# A nanobody against corrinoid adenosyltransferase

The target, corrinoid adenosyltransferase from unclassified Chloroflexota: MSAARRTSARVTTRTGDGGDTSLFSKDRVRKTDPRIDALGDLDEAQSAIGMARAMAPRSSLGRELLELQRGLYVAMSEVATPRLDLARLPQRIDAAALERLDRALEKARASVRVEGRFVIPGETRIAAAVDYARTVARRAERSVVACVDAGLVDADPLLPWLNRASDFLFVLARASERAPRPAKSATAKSQAKTRRAKR

The starting nanobody, numbered sequentially rather than by an antibody scheme: EVKLVESGGGLVQPGGSLRLSCAASGSISSFYVVGWYRQTPGKQRDLVADINRKGKTFYGDSVKGRFTISRDNTKNTVYLQMNSLKPEDTAVYYCYGYERDSGTYWGQGTQVTVSS

Co-folded model of the target and the binder:
């Protein structure tokens, strides 16, 4: 009986002004809504990837970074949408999106020989920017976890996708450090050699 | 590597009850979320209910008030108590869970049929 109660230990705002319920409720509660933090962090990750992409215009790295930015836009729409309304979104981070990212990651890993090396970011300007974007993306993932913990956001496949995005950024940074500037057939030879190697 | 195995499905009359269990072969204490989806032929899987590592529950509108999800981390088991069952609840019910390092796990499904 008393239990029904008043667990409303937080509802002081509710009692403060019944005539203005919709306004002050929205203002005060929404300022601490974990989705607001997650959206901000995702937006920052979007921008950090954009900074890296600006250093690599008209390149395969730039195209991969743009694809991640497009995925982050979709992720932001999903985080902003109530769980019951997700079916109405024109696009979500779905299983197909995760599969596409996994294939891109696998392909990029095959072209890079990072065998248990300890990596200190900063070898090149582009790789440093991609590594920074990676760390921002990892922080954004943690903020989305907070939304999942609050029951506000679906975990699957959004969280796996975010996790893979940061892994992909790591591999892209490593690839950008090693690749000689691809010329006519250099990229094809390098990729073929890497893939052939120890299959 | 965790396997999820559902049990407790079957045939029940409208208004009846069933309790689904999902036994995990390993620890689920670190899973961000565990829960149940259901699927009818020709349709996508619909989220029925889930419960996160903080104990927060979420229910689809069509089952809210009738279904109760719970988890027992010491037994690595997720339960779905289904009361006041309707013909519309007929589906294959899948247990699922998400864990940060290992990704998403799905069970093989258990059939629930609500019919007179």
């Amino acid at each position: 009986m008393s239990a029904a109660r008043r667990t409303s230990a937080r509802v002081t705002t509710r009692t403060g002004d019944g005539g203005d319920t919709s306004l002050f409720s929205k203002d005060r509660v929404r300022k601490t809504d974990p989705r607001i933090d997650a959206l901000g962090d995702l937006d920052e990750a979007q921008s950090a990837i954009g900074m890296a992409r600006a250093m690599a215009p008209r390149s395969s790295l730039g195209r991969e970074l743009l694809e991640l930015q497009r995925g982050l836009y979709v992720a932001m729409s999903e985080v902003a949408t109530p769980r019951l309304d997700l079916a109405r979104l024109p696009q979500r981070i779905d299983a197909a999106a995760l599969e596409r990212l996994d294939r891109a990651l696998e392909k990029a890993r095959a072209s890079v020989r990072v065998e248990g090396r300890f990596v200190i970011p900063g070898e090149t300007r582009i790789a440093a920017a991609v590594d920074y974007a990676r760390t921002v993306a990892r922080r954004a993932e943690r903020s989305v976890v907070a939304c999942v913990d609050a029951g506000l956001v679906d975990a699957d496949p959004l969280l796996p996708w975010l996790n893979r995005a940061s892994d992909f950024l790591f591999v892209l940074a490593r690839a950008s450090e090693r690749a000689p500037r691809p010329a006519k057939s250099a990229t094809a030879k390098s990729q073929a050699k890497t893939r052939r190697a120890k299959r | 590597e965790v396997k999820l195995v559902e049990s407790g499905g079957g045939l029940v009359q409208p208004g009846g009850s069933l309790r689904l269990s999902c036994a995990a072969s390993g620890s689920i204490s670190s899973f961000y979320v565990v829960g149940w989806y259901r699927q009818t032929p020709g349709k996508q899987r619909d989220l029925v209910a889930d419960i996160n590592r903080k104990g927060k529950t979420f229910y689809g509108d069509s089952v809210k008030g009738r279904f109760t999800i719970s988890r027992d981390n010491t037994k690595n088991t997720v339960y779905l108590q289904m009361n006041s069952l309707k013909p519309e609840d007929t589906a294959v019910y899948y247990c699922y869970g998400y864990e940060r390092d290992s990704g998403t796990y799905w069970g093989q499904g258990t059939q629930v049929t609500v019919s007179s």

All structures were predicted, and every judgment of binding was computed from them rather than measured.

## 1. F58K and Y96K

The first design put lysine in place of the binder's Phe58 in CDR2 and Tyr96 in CDR3. Neither had identifiable partners, since the starting nanobody could not be placed reliably on the target.

The design far outperformed the start in silico and became the baseline. Lys58 formed a salt bridge with target Asp154, though close to the positive Arg83, and Lys96 formed one with target Asp156. Pairing with this acidic loop probably helped to locate the binder.

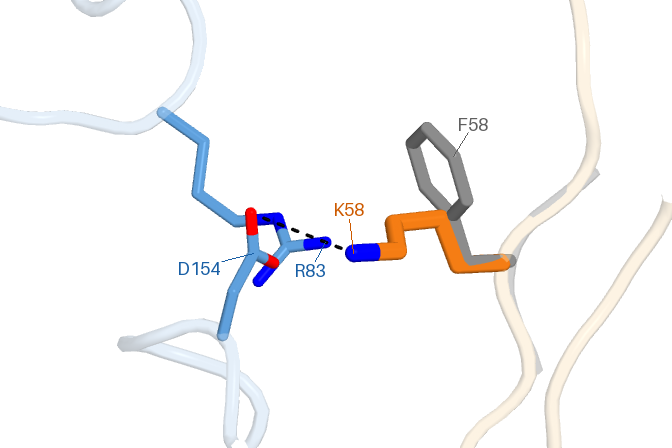
F58K beside target Arg83 and Asp154, with the old binder overlaid on the new pose, the old side chain gray, the new one orange and target residues blue. Here and below, any dashes link polar atoms that lie close in one sampled model; the text goes by what most predictions agree on, which may be fewer bonds.

## 2. V33I and Y98E

Before these changes, Val33 in CDR1 rested against target Ala155. Tyr98 in CDR3 lay on target Leu159 and Pro160 and hydrogen-bonded to the Leu159 backbone.

The calculation strongly disfavored the pair, and no dependable pose remained. Glutamate plausibly suited the nonpolar patch badly, although the larger isoleucine may also have interfered.

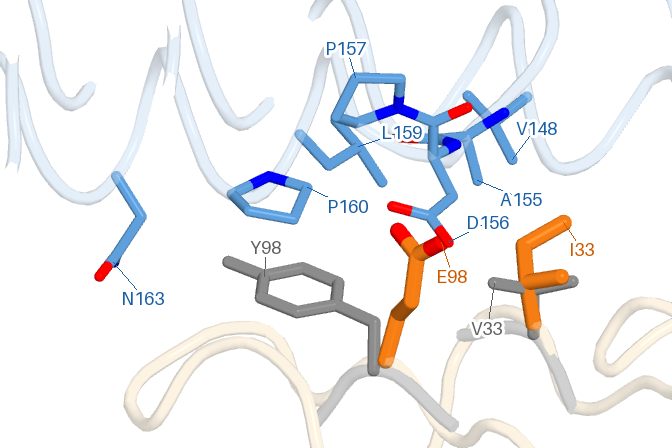
V33I and Y98E overlaid on the earlier pose, near target Ala155, Asp156, Leu159 and Pro160.

## 3. K58F and R100Y

Lys58, the partner of target Asp154, reverted to phenylalanine. Tyrosine replaced Arg100 in CDR3, which had paired with target Glu141 while lying near Arg138 and Arg142.

This was a better predicted binder, and both changes were carried forward. In a shifted pose, Phe58 packed against target Arg83 and Leu84, Tyr100 hydrogen-bonded to target Asn163, and binder Asp50 gained a salt bridge to Arg83, though some packing was lost elsewhere. Removing two positive charges from the vicinity of target arginines may have outweighed the salt bridges given up.

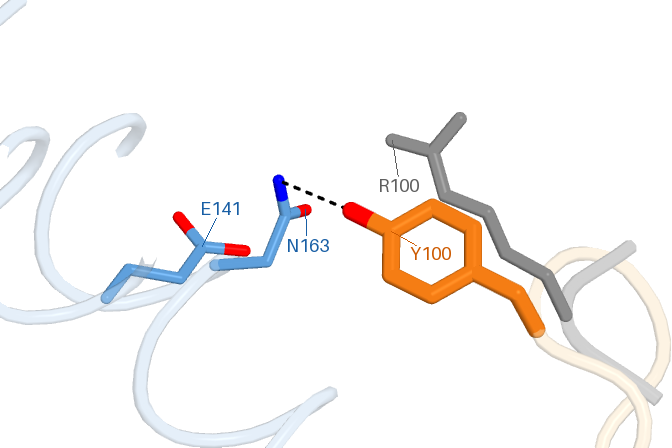
R100Y with target Glu141 and Asn163, the old binder overlaid on the new pose.

## 4. D50N and Y98L

Asparagine replaced Asp50, the CDR2 partner of target Arg83. Leucine replaced Tyr98, which now covered target Ala155, Asp156 and Pro160.

The design underperformed severely in silico and could not be positioned with confidence. Losing the charge pair, the broad aromatic surface or both could account for this.

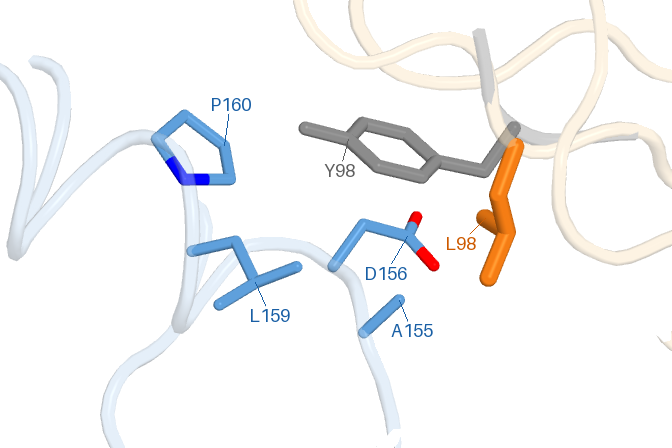
Y98L overlaid on the earlier pose, with target Ala155, Asp156, Leu159 and Pro160.

## 5. F58L and Y59G

Two CDR2 neighbors were made smaller: Phe58, which lay against target Arg83 and Leu84, and Tyr59, which only grazed Leu84.

Together the changes were predicted to be harmful. Both positions kept their partners, while binder Tyr100 lost its packing against target Asn163. Glycine may have loosened the backbone, but the contacts offered little explanation.

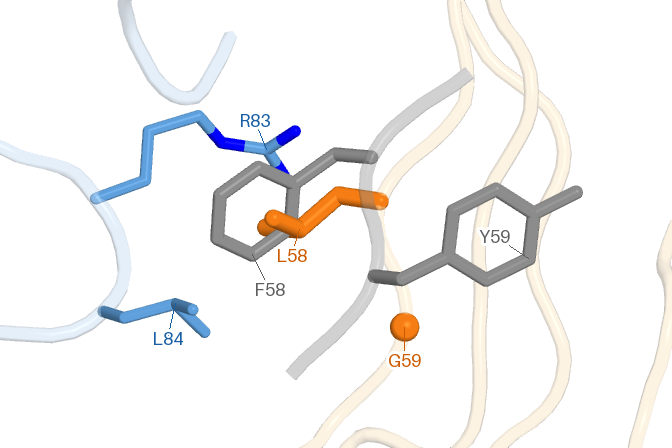
F58L and Y59G beside target Arg83 and Leu84.

## 6. D50E and F58L

This design lengthened Asp50, which bridged to target Arg83 near Asp154, and again put leucine where Phe58 met target Arg83 and Leu84.

It was a poorer predicted binder than the baseline. Yet Glu50 kept the salt bridge, Leu58 kept both partners, and Tyr100 gained contact with target Leu159. The cause was unclear, though a subtly poorer fit around Arg83 was possible.

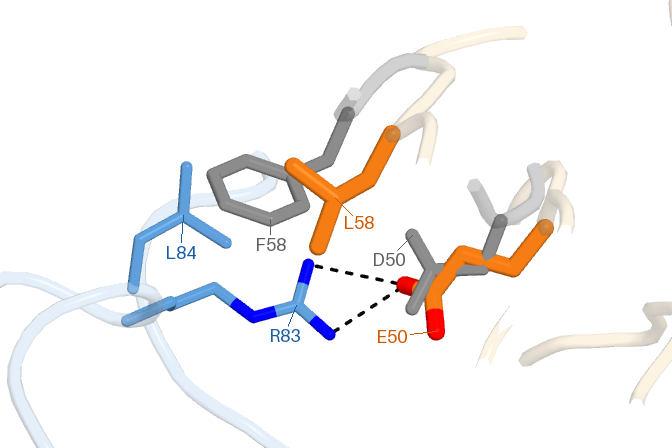
D50E and F58L with target Arg83 and Leu84.

## 7. Y32L and K96N

Tyr32 in CDR1, which touched target Leu159, became leucine. Lys96, paired with target Asp156, became asparagine.

The calculation disfavored the result. Leu32 met target Val145 instead, Asn96 scarcely reached Asp156, and Tyr100 left target Asn163. New nonpolar contacts from CDR3 apparently did not make up for the missing salt bridge.

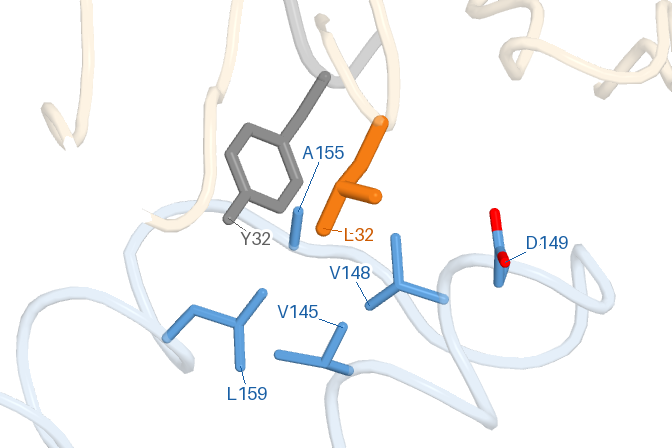
Y32L among target Val145, Val148, Asp149, Ala155 and Leu159.

## 8. K54S and F58V

Both changes shortened CDR2 side chains. Lys54 had leaned on target Asp149, and Phe58 on target Arg83 and Leu84.

Predicted binding was far poorer, with no reliable pose. Serine removed a positive charge beside an acid, and the branched valine may have been too short to replace the ring. Either could have been responsible.

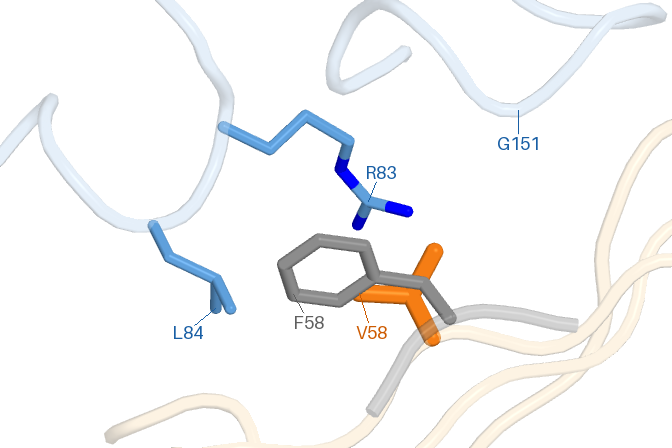
F58V near target Arg83, Leu84 and Gly151.

## 9. F58L and K96R

Leucine again replaced Phe58 against target Arg83 and Leu84, while arginine replaced Lys96 opposite target Asp156.

The pair was predicted to be harmless but no improvement, so the baseline stood. Leu58 preserved the packing and Arg96 the salt bridge, while Tyr32 and Tyr100 gained nonpolar contacts. Position 96 seemed to accept either positive side chain. Leucine also looked tolerable at 58, unless arginine was masking a cost.

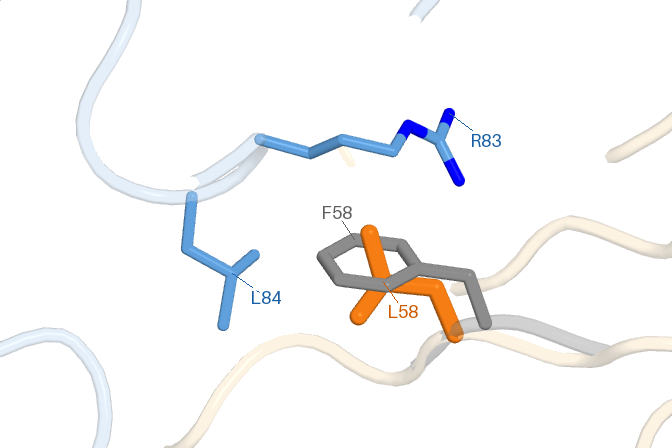
F58L against target Arg83 and Leu84.

## 10. D50N and K96N

Neutral asparagine replaced both Asp50 and Lys96, the respective salt-bridge partners of target Arg83 and Asp156.

The design was heavily disfavored by the calculation and had no trustworthy placement. An amide can hydrogen-bond but cannot supply an opposite charge. Together with designs 4 and 7, this suggested that one or both ion pairs anchored the binder.

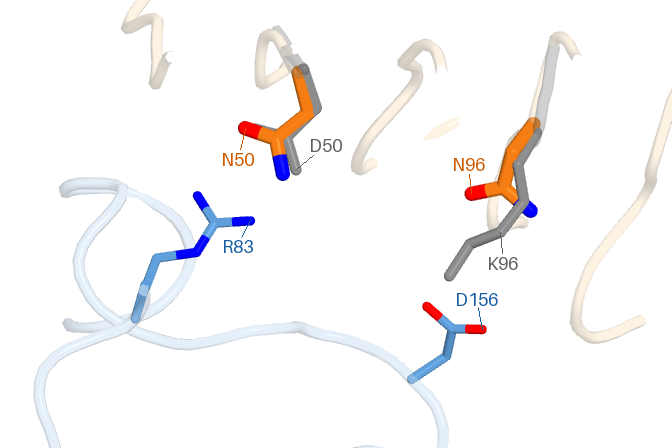
D50N and K96N overlaid on the earlier pose, with target Arg83 and Asp156.

## 11. Y32V and T57I

Valine replaced Tyr32, which rested on target Leu159. Isoleucine replaced Thr57, a CDR2 residue with no consistent target contact.

The design outperformed the baseline in silico and took its place. Val32 only brushed target Val148 and Ala155, Ile57 found no regular partner, and Tyr100 lost its contacts with target Asn163. These contacts did not explain the gain, and neither change could be credited alone.

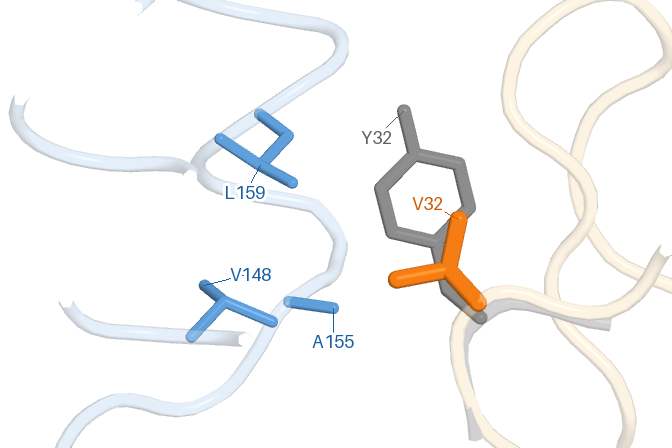
Y32V with target Val148, Ala155 and Leu159.

## 12. K56Q and Y98R

Lys56 in CDR2, lying across target Ala150 and Gly151, became glutamine. Tyr98, on target Ala155, Asp156 and Pro160, became arginine.

The changes were predicted to be very harmful, leaving the pose uncertain. Glutamate, leucine and arginine at position 98 had now all accompanied this result. That pointed to a need for tyrosine's flat ring, although each had come with a second change.

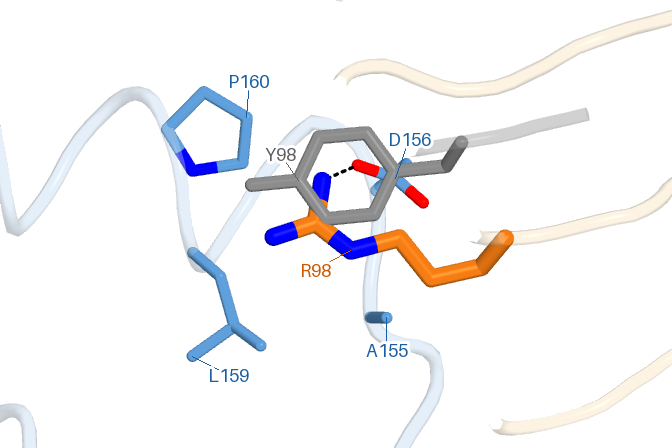
Y98R near target Ala155, Asp156, Leu159 and Pro160.

## 13. F58G and Y59R

Glycine removed the Phe58 side chain from target Arg83 and Leu84, and arginine replaced Tyr59 at the fringe of Leu84.

This was a much poorer predicted binder. The pose shifted, with Arg59 reaching target Asp154 and the Asp156 backbone. Gly58 hardly met Arg83, and binder Asp50 lost its salt bridge there. Bulk at position 58 probably helped hold the orientation that allowed this pairing.

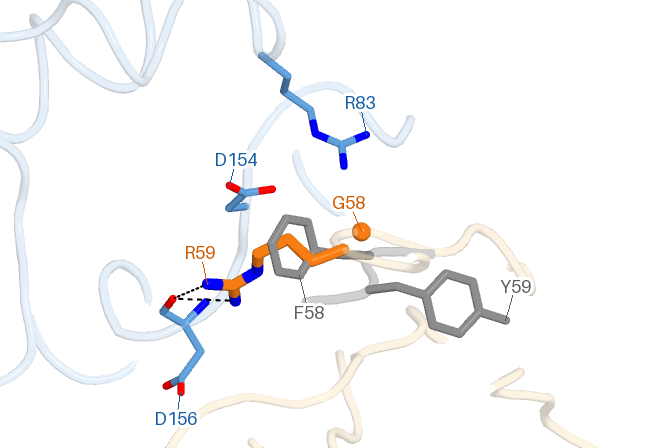
F58G and Y59R with target Arg83, Asp154 and Asp156, the old binder overlaid on the new pose.

## 14. K54L and Y100D

Leucine replaced Lys54 beside target Asp149. Aspartate replaced Tyr100, which no longer had a steady partner.

The design underperformed by a wide margin in silico. Leu54 still touched Asp149, Asp100 made no lasting contact, and binder Lys56 lost target Gly151. Such small differences did not explain the drop. Electrostatics might, since both changes made the binder more negative against a largely acidic site.

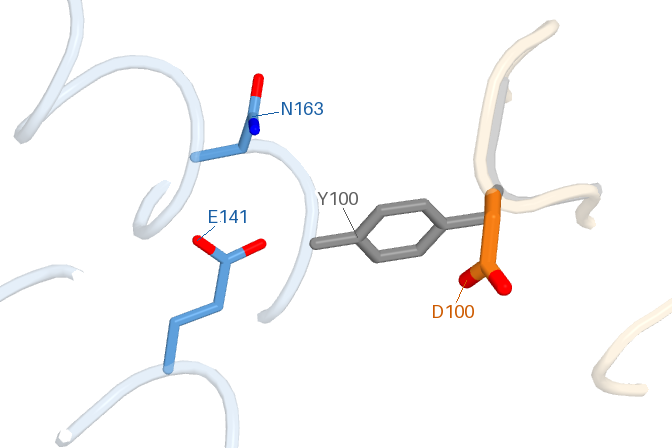
Y100D with target Glu141 and Asn163.

## 15. V33L and T104N

Val33, in light contact with target Ala155 and Asp156, grew to leucine. Thr104 in CDR3, hydrogen-bonded to Asp156, became asparagine.

The calculation strongly disfavored this design and gave no convincing pose. As in design 2, a larger residue at 33 may have crowded the target loop, and losing the threonine hydroxyl could also have mattered.

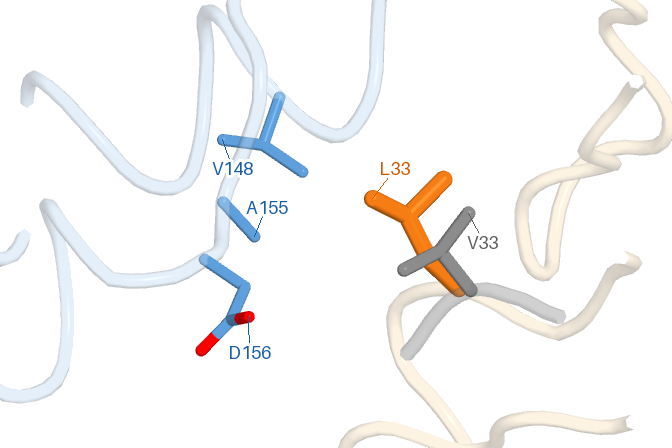
V33L beside target Val148, Ala155 and Asp156.

## 16. Y100I and T104I

Isoleucine replaced both Tyr100, which lacked a stable contact, and Thr104, the hydrogen-bond partner of target Asp156.

The pair was predicted to be harmful. Ile100 remained unengaged, Ile104 touched Asp156 without the hydrogen bond, and binder Lys56 lost target Ala150. A hydrocarbon was probably a poorer neighbor for the carboxylate than a hydroxyl.

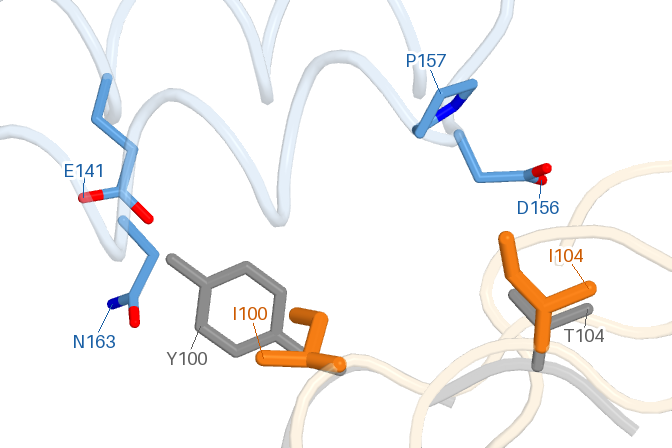
Y100I and T104I with target Glu141, Asp156, Pro157 and Asn163.

## What the target wants from a binder

Design 11 was the best overall and a far better predicted binder than the start, with a confidently modelled interface. It carried Y32V, T57I, Y96K and R100Y.

Its sequence: EVKLVESGGGLVQPGGSLRLSCAASGSISSFVVVGWYRQTPGKQRDLVADINRKGKIFYGDSVKGRFTISRDNTKNTVYLQMNSLKPEDTAVYYCKGYEYDSGTYWGQGTQVTVSS

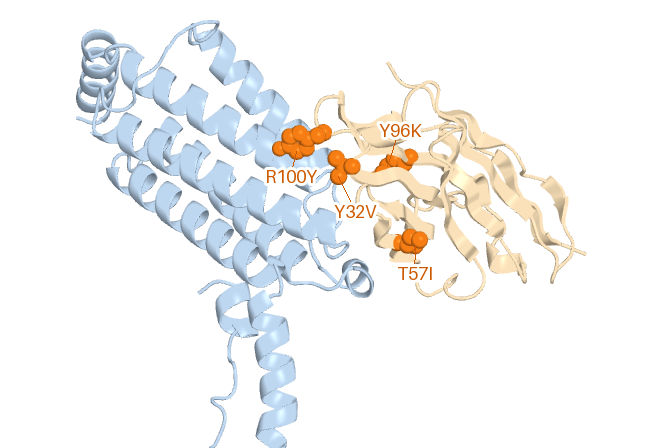
The final complex, with the target pale blue, the binder pale orange and side chains that differ from the start as orange spheres.

The predictions favored a binder that complemented the target's acidic loop. In CDR3, this meant lysine or arginine at 96 and a threonine hydroxyl at 104 for target Asp156, with Tyr98 spread over target Ala155, Asp156 and Pro160.

In CDR2, they favored Asp50 opposite target Arg83 and a large nonpolar residue at 58, preferably phenylalanine, against target Arg83 and Leu84. Binder Asn52 hydrogen-bonded to the backbone of target Val148 and Asp149, and binder Arg53 paired with Asp149, though neither position was varied. The binder's Lys54 and Lys56 covered target Asp149 through Gly151.

The calculation disfavored designs that neutralized binder position 50 or 96, replaced Tyr98 or Thr104, cut position 58 to valine or glycine, enlarged Val33, or removed the lysine at 54 or 56. Because every change was made in a pair, these preferences remained inferences, firmest where several designs agreed.